Designing a minibinder against a Mycobacteroides ESAT-6-like protein

The target is an ESAT-6-like protein from Mycobacteroides.

Target sequence: MTGAFSAQTSEMLGASDLAADAARDLQQELERLTQRWEDIASTWDGRSARAFRPEWDEWTKGAAKVIEALNGTAKLLAQHAYTFVDTDAGSRQNISGA

Starting binder sequence: SWEEFVKAAKEALKSGSPEEAEILKVLILEKVIEHLAEKAKEYLKIPREYLEKFAKAKTEEEREKVIKEYKKKLKELNKQIDEALELLEEL

This is the structural model for those sequences.
């Protein structure tokens, strides 16, 4: 309930926002680069273009994993921060009732 | 380093009281998020660079070199991300 507790809650919400922002940016760029990949792939008929496809797929799998992890941890941190806020609000309410 | 942080975090989680572990988990989550967000930015740069290099390459040999470099970059970055994800499973 001290200033350290409030600073920790503020830090948690900031990290949650950072994660959600990073996930959104990665998702938007995944969509843009997928379009760029499709444009490039539609004009390729060489062995190297076909060899690049599995490496592109590997990147999209990794990007999806990072997006999921960022969104999941953002949600987890926000839940923890709200728990701290609820405890703090409950304490203030008890003090006022007394 | 990140690797040293992961080792220290896992050890600290084993040795603390339940109350200490809860606070520690939050601190670890904050560091993991900062790390993953930084890695997400690095993840964006790989295809930006290598798709254009691949598209501009004029020979199959050049394209094969681009693919090899791309694969190496992804493997290194995926290792760092996998270490972070593994730590998250413990939280």
């Amino acid at each position: 309930m001290t200033g350290a507790f409030s600073a920790q809650t503020s830090e948690m919400l900031g990290a949650s926002d950072l994660a959600a922002d990073a996930a959104r940016d990665l998702q938007q760029e995944l969509e843009r680069l997928t379009q760029r990949w499709e444009d490039i792939a539609s004009t390729w008929d060489g062995r190297s273009a076909r060899a690049f496809r599995p490496e592109w797929d590997e990147w999209t799998k990794g990007a999806a994993k990072v997006i999921e992890a960022l969104n999941g941890t953002a949600k987890l941190l926000a839940q923890h921060a709200y728990t701290f806020v609820d405890t703090d609000a409950g304490s203030r309410q008890n003090i006022s009732g007394a | 380093s990140w690797e040293e942080f992961v080792k220290a975090a896992k050890e600290a989680l084993k040795s603390g009281s339940p109350e200490e572990a809860e606070i520690l988990k939050v601190l670890i989550l904050e560091k993991v998020i900062e790390h993953l967000a930084e890695k997400a930015k690095e993840y964006l740069k790989i295809p930006r660079e290598y798709l254009e290099k691949f598209a501009k390459a004029k020979t199959e040999e050049e394209r094969e070199k681009v693919i090899k470099e791309y694969k190496k970059k992804l493997k290194e970055l995926n290792k760092q991300i996998d270490e972070a994800l593994e730590l998250l499973e413990e939280l």

Every structure and every effect on binding described here comes from computation, not from experiment.

1. What happens when the starting binder, the first parent, takes E64→H + N78→L in helix 3? Result: predicted affinity is lower, and the parent stays. Histidine gives up the glutamate's faint contact with target S48. Leucine settles against target E58, where asparagine only brushes E58 and G62. A nonpolar group may be a poor partner for that charged side chain, but these small changes do not clearly explain the loss.

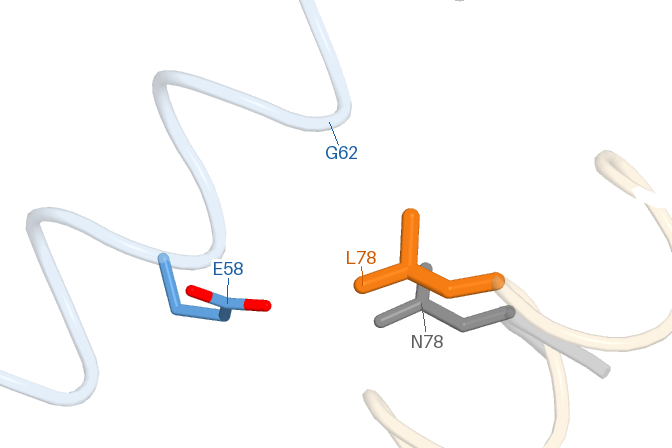
N78→L beside target E58 and G62, with the old side chain in gray, the new one in orange and target residues in blue. Only one of the repeated predictions is pictured each time, with dashes for its possible hydrogen bonds; the text follows the consensus of the predictions, so the two can differ.

2. How does L51→H + F54→L in helix 2 affect the design? Result: it is expected to be a weaker binder and is set aside. Binder L51 lies against target W37, I40, F52 and W56, of which histidine keeps only I40. Leucine at 54 retains target W44 and F52 but loses S48 and A49. This largely aromatic patch probably needs broad nonpolar cover, which both substitutions reduce.

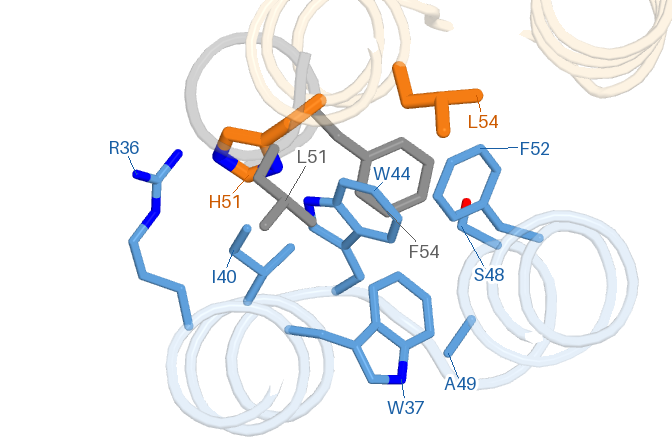
L51→H + F54→L among target W37, I40, W44 and F52.

3. What does R48→K in helix 2 do? Result: predicted affinity is essentially unchanged, so arginine stays. Lysine still rests on target L33. It loses the salt bridge to target E29, but also escapes a close approach to the positive target R32. The lost attraction and the relieved repulsion may cancel.

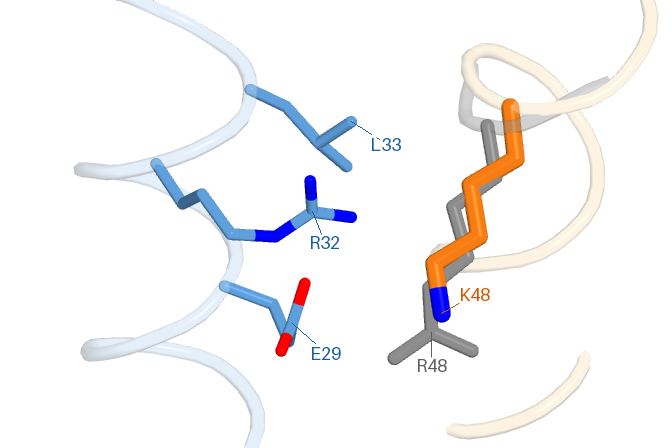
R48→K near target E29, R32 and L33.

4. How does A37→L + E52→L in helix 2 compare with the parent? Result: it is expected to bind about as well and is not kept. Alanine's contact with target L18 gives way to glancing contacts with L18, A22 and L70, while position 52 loses its salt bridge to target R36. New contacts elsewhere, including binder Y43 on target V66, may compensate.

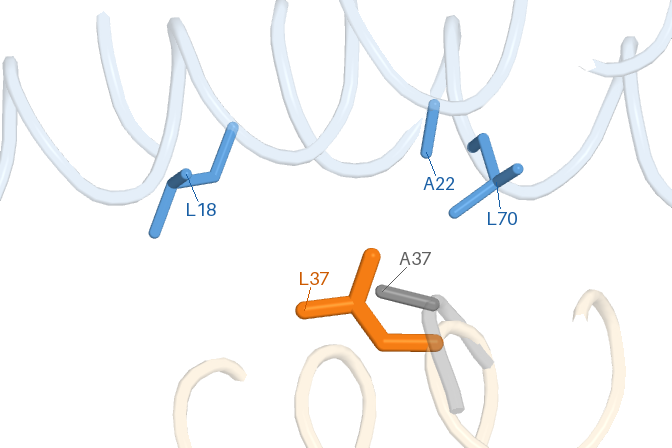
A37→L with target L18, A22 and L70.

5. What follows from L36→K + P47→I, both in helix 2? Result: predicted affinity is lower, and the parent stands. Lysine keeps the leucine's contact with target L70 and adds a hydrogen bond to T73. Isoleucine holds target L33 and W56 but loses W59, which also loses its hydrogen bond to the backbone of binder Y43. Either a charge beside nonpolar surface or the looser hold on the tryptophan could be responsible.

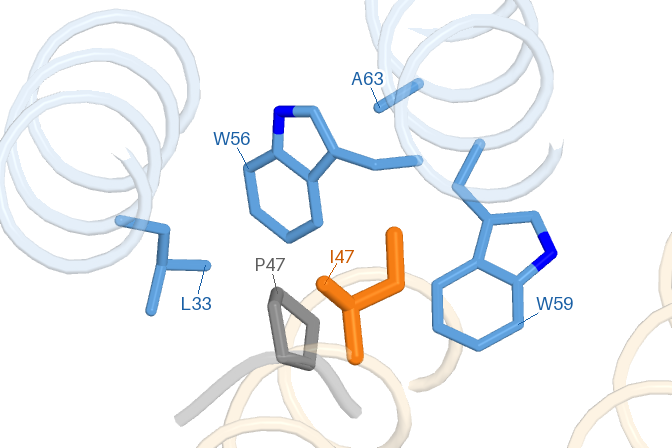
P47→I with target L33, W56 and W59.

6. What about P47→M + Y70→Q, in helices 2 and 3? Result: this design is expected to be a stronger binder and becomes the parent. Methionine touches target L33, W56 and W59, as proline does. Glutamine rests on target W59, giving up the tyrosine's contacts with F52 and E55, including a hydrogen bond to the E55 backbone. Binder L44 also reaches target L30. Flexible, helix-friendly methionine may fit this nonpolar pocket better, though the credit cannot be divided between the substitutions.

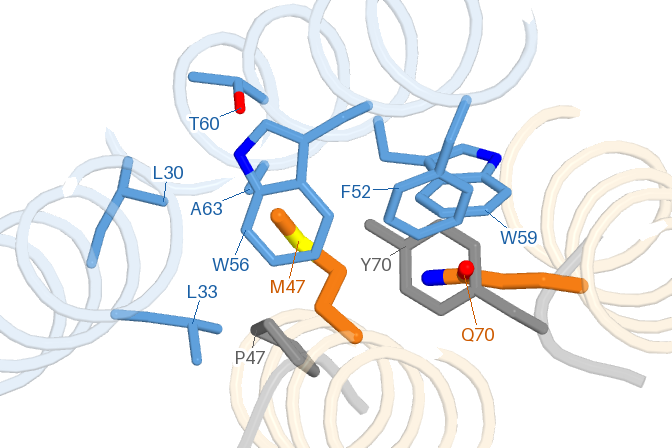
P47→M + Y70→Q among target L33, F52, W56 and W59.

7. How does the new parent respond to L36→K + Y43→N in helix 2? Result: predicted affinity is lower, and the pair is dropped. Leucine's contacts with target A69 and L70 vanish, and lysine finds no lasting partner. Asparagine hydrogen-bonds to target W59 but lacks the tyrosine's reach to G62 and A63. The binder also shifts on the target, plausibly because both sites lose nonpolar contact.

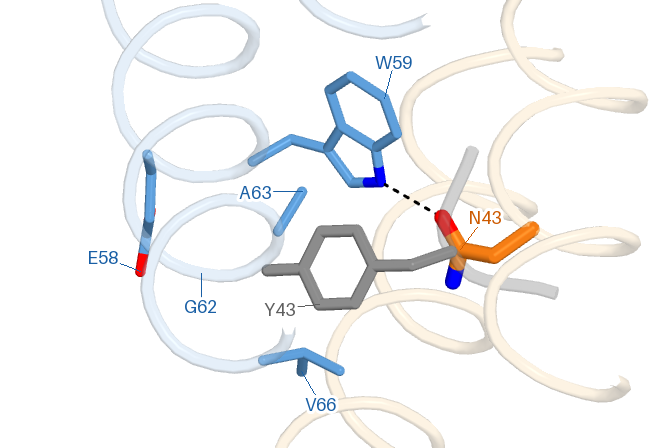
Y43→N facing target W59, G62 and A63.

8. What comes of L74→I + L91→E, in helix 3 and at the chain's end? Result: predicted affinity is similar, and the parent remains. Isoleucine meets target W59 just as leucine does, while glutamate gives up only light contact with target L76 and H80. A conservative swap and a peripheral one apparently cost little.

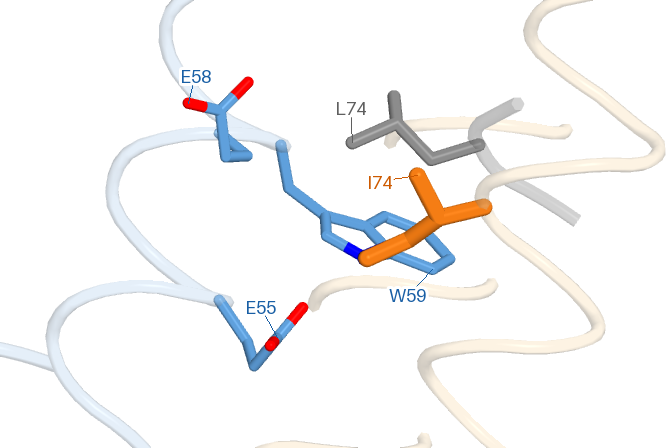
L74→I beside target E55, E58 and W59.

9. What is the effect of A40→Y + R63→N, in helices 2 and 3? Result: the design is expected to be a weaker binder and is not kept. Tyrosine retains alanine's contacts with target L26 and V66 and hydrogen-bonds to the A63 backbone. Asparagine stays on target S48, adding a hydrogen bond there and a contact with W44. However, binder E22 and K25 lose target H80, and binder L29 loses target L76. The local gains may come at the expense of fit farther away.

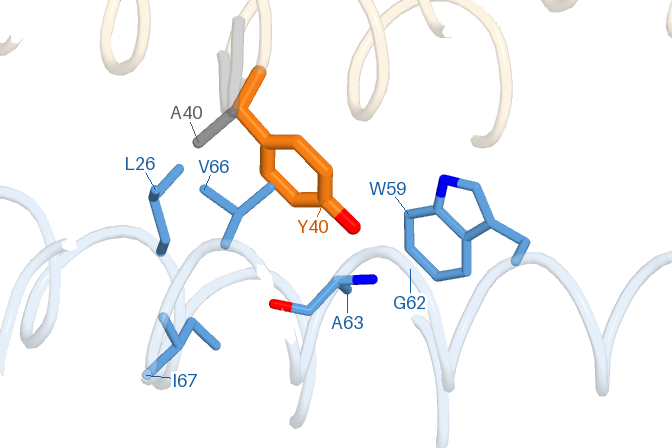
A40→Y among target L26, A63 and V66.

10. How does M47→H + L85→F, in helices 2 and 3, fare? Result: predicted affinity is much lower, so the parent stays. Of methionine's target partners L33, W56 and W59, histidine keeps only W59. At 85, contact moves from target K65 to A69. A polar ring in the nonpolar pocket is a likely cause, although the phenylalanine may contribute.

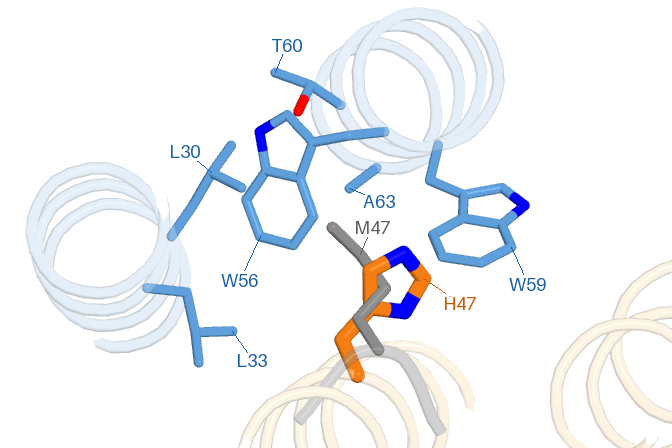
M47→H with target L33, W56 and W59.

11. What does L36→Y in helix 2 do on its own? Result: the variant is expected to be a weaker binder, and leucine is retained. Tyrosine keeps target A69 and L70 and adds V66, while neighboring binder A37 loses target L70. The site seems to prefer a moderate aliphatic side chain to a large ring with a polar tip, even one that touches more.

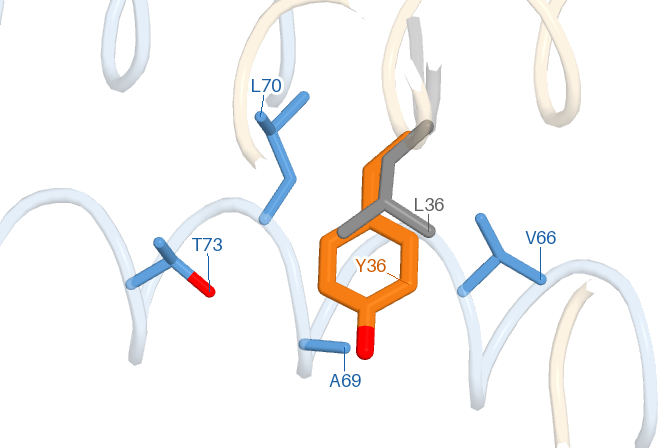
L36→Y against target V66, A69, L70 and T73.

12. What happens with I33→W + M47→W in helix 2? Result: predicted affinity is far lower, and neither is carried forward. Tryptophan at 33 keeps target A19, L70 and T73 but loses L77. At 47 it meets the same target L33, W56 and W59 as methionine. Binder A37, R63 and L88 each lose a contact, while others appear elsewhere. The rings may be too bulky for sites already filled, though the contacts alone do not explain so large a drop.

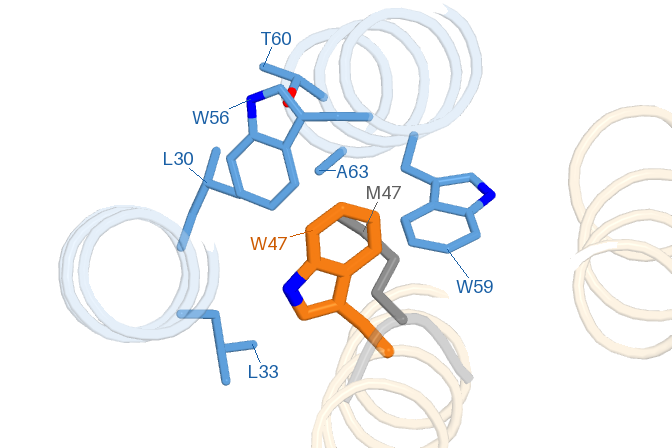
M47→W with target L33, W56 and W59.

13. How does A37→I in helix 2 compare? Result: it is expected to bind about equally well, and alanine stays. Isoleucine keeps target L70 and adds A22, while binder L36 loses target A69. Together with trial 4, this suggests that the position tolerates a larger aliphatic group without rewarding it.

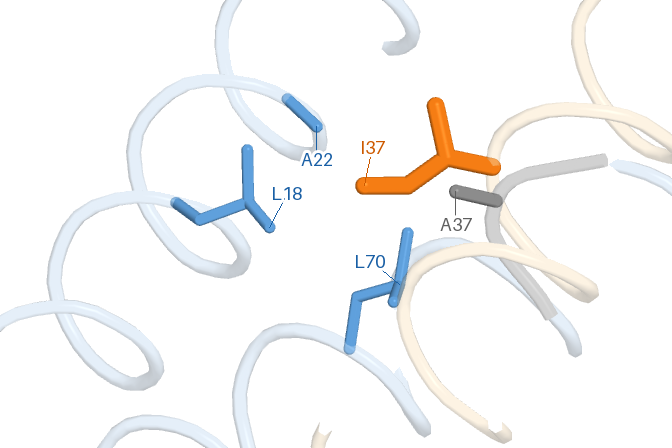
A37→I near target L18, A22 and L70.

14. What does R63→Q in helix 3 bring? Result: predicted affinity holds about level, and the parent is unchanged. Both side chains lie against target S48. Binder E60 loses its hydrogen bond to that serine, while binder F54 and Q70 gain contacts with target A49 and F52, respectively, perhaps an even trade.

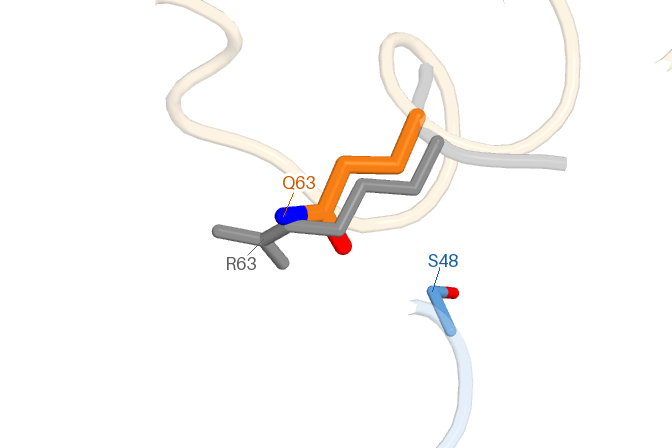
R63→Q next to target S48.

15. What follows from Y43→L + E60→N, in helices 2 and 3? Result: this design is expected to be a weaker binder and is dropped. Asparagine preserves the hydrogen bond to target S48, whereas leucine keeps target G62 and A63 but loses W59. As in trial 7, an aromatic ring spanning that surface appears useful, though neither trial changes it alone.

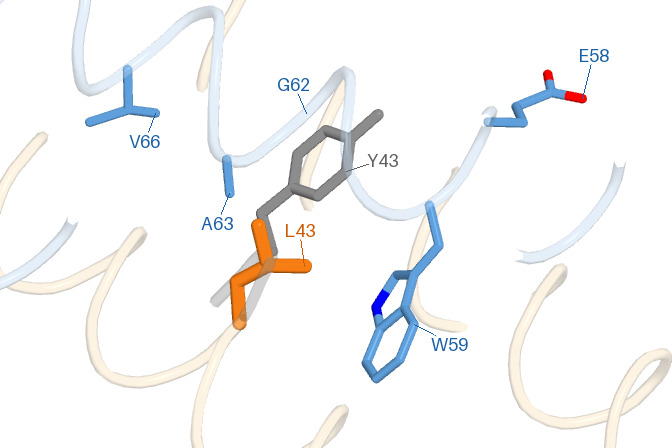
Y43→L facing target W59, G62 and A63.

16. How does L74→Y in helix 3 turn out? Result: predicted affinity is about the same, so it is not adopted. Tyrosine stays on target W59 and also reaches E58, hydrogen-bonding to its backbone. Losses elsewhere, including binder M47 on target L33 and contacts with target H80, may offset the gain.

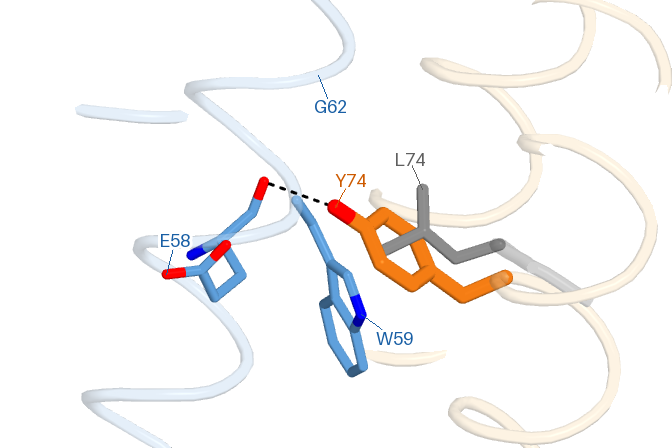
L74→Y beside target E58, W59 and G62.

17. What is the effect of V26→P + I67→N, in helices 2 and 3? Result: predicted affinity is higher, and this becomes the parent. Proline keeps valine's contact with target M12 and adds H80. Asparagine stays on target F52 and exchanges A51 for E55. Binder M47 moves from target L33 to L30, and binder Y50 reaches target W59. The helices may sit more snugly, but neither substitution can be credited alone.

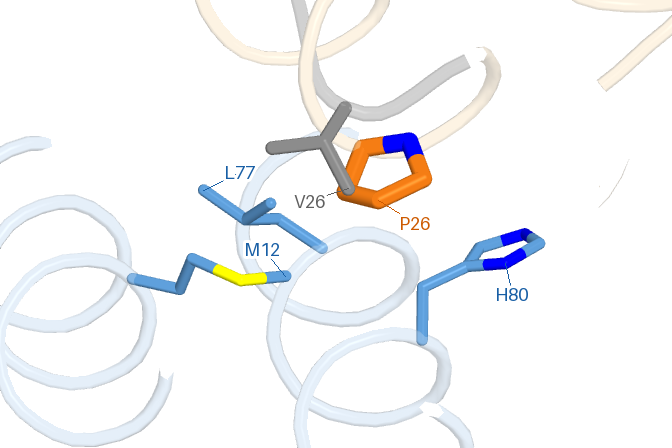
V26→P with target M12, L77 and H80.

18. What does L74→R in helix 3 do to this parent? Result: the design is expected to be a stronger binder and is kept. Arginine preserves leucine's contact with target W59, lies along E58 and forms a salt bridge with E55. Its long stem can cover the tryptophan while its charged tip meets the acidic neighbors. Since isoleucine and tyrosine bring no gain in the earlier parent, charge is the likely advantage.

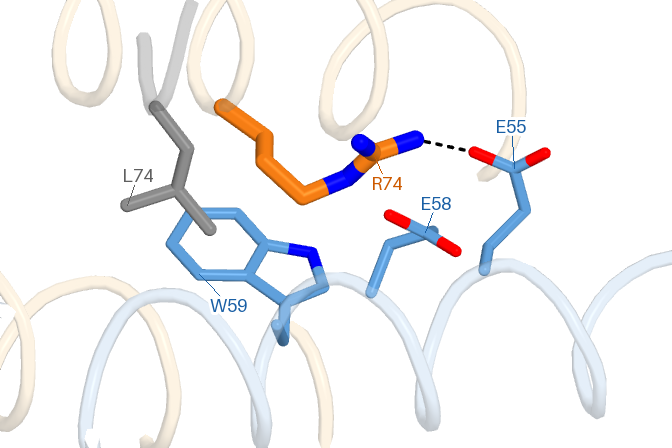
L74→R beside target E55, E58 and W59.

The best design carries V26→P + P47→M + I67→N + Y70→Q + L74→R. Its predicted affinity is much higher than that of the start, and its interface is modelled with confidence.

Final binder sequence: SWEEFVKAAKEALKSGSPEEAEILKPLILEKVIEHLAEKAKEYLKIMREYLEKFAKAKTEEEREKVNKEQKKKRKELNKQIDEALELLEEL

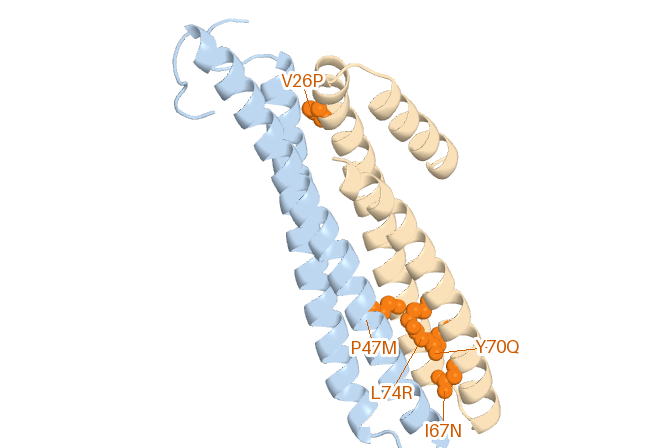
The whole final complex, with the target in pale blue, the binder in pale orange and side chains that differ from the start as orange spheres.

The predictions favor a binder whose helix 2 presents a long nonpolar face of well-matched side chains. Binder I33 covers target A19, T73 and L77, and binder L36 covers target A69 and L70. Aromatic binder Y43 spans target W59, G62 and A63, while flexible M47 fills the pocket lined by target L30, L33, W56 and W59. Binder L51 and F54 cover the patch around target W37, I40, W44 and F52. Most of these preferences are inferred from paired substitutions.

Along helix 3, the predictions favor polar side chains that match their neighbors. The clearest case is binder R74, whose positive charge pairs with target E55. Binder Q70 hydrogen-bonds to target E55 and W59, and binder N67 to the backbone of target S48, although their individual worth, like that of binder P26 in helix 2, is untested.

The predictions argue against charged or polar replacements on the nonpolar face, smaller side chains at binder positions 43 and 54, and large rings at 33, 36, 40 and 47. Fit and matching chemistry appear to matter more to this target than added bulk or an extra hydrogen bond.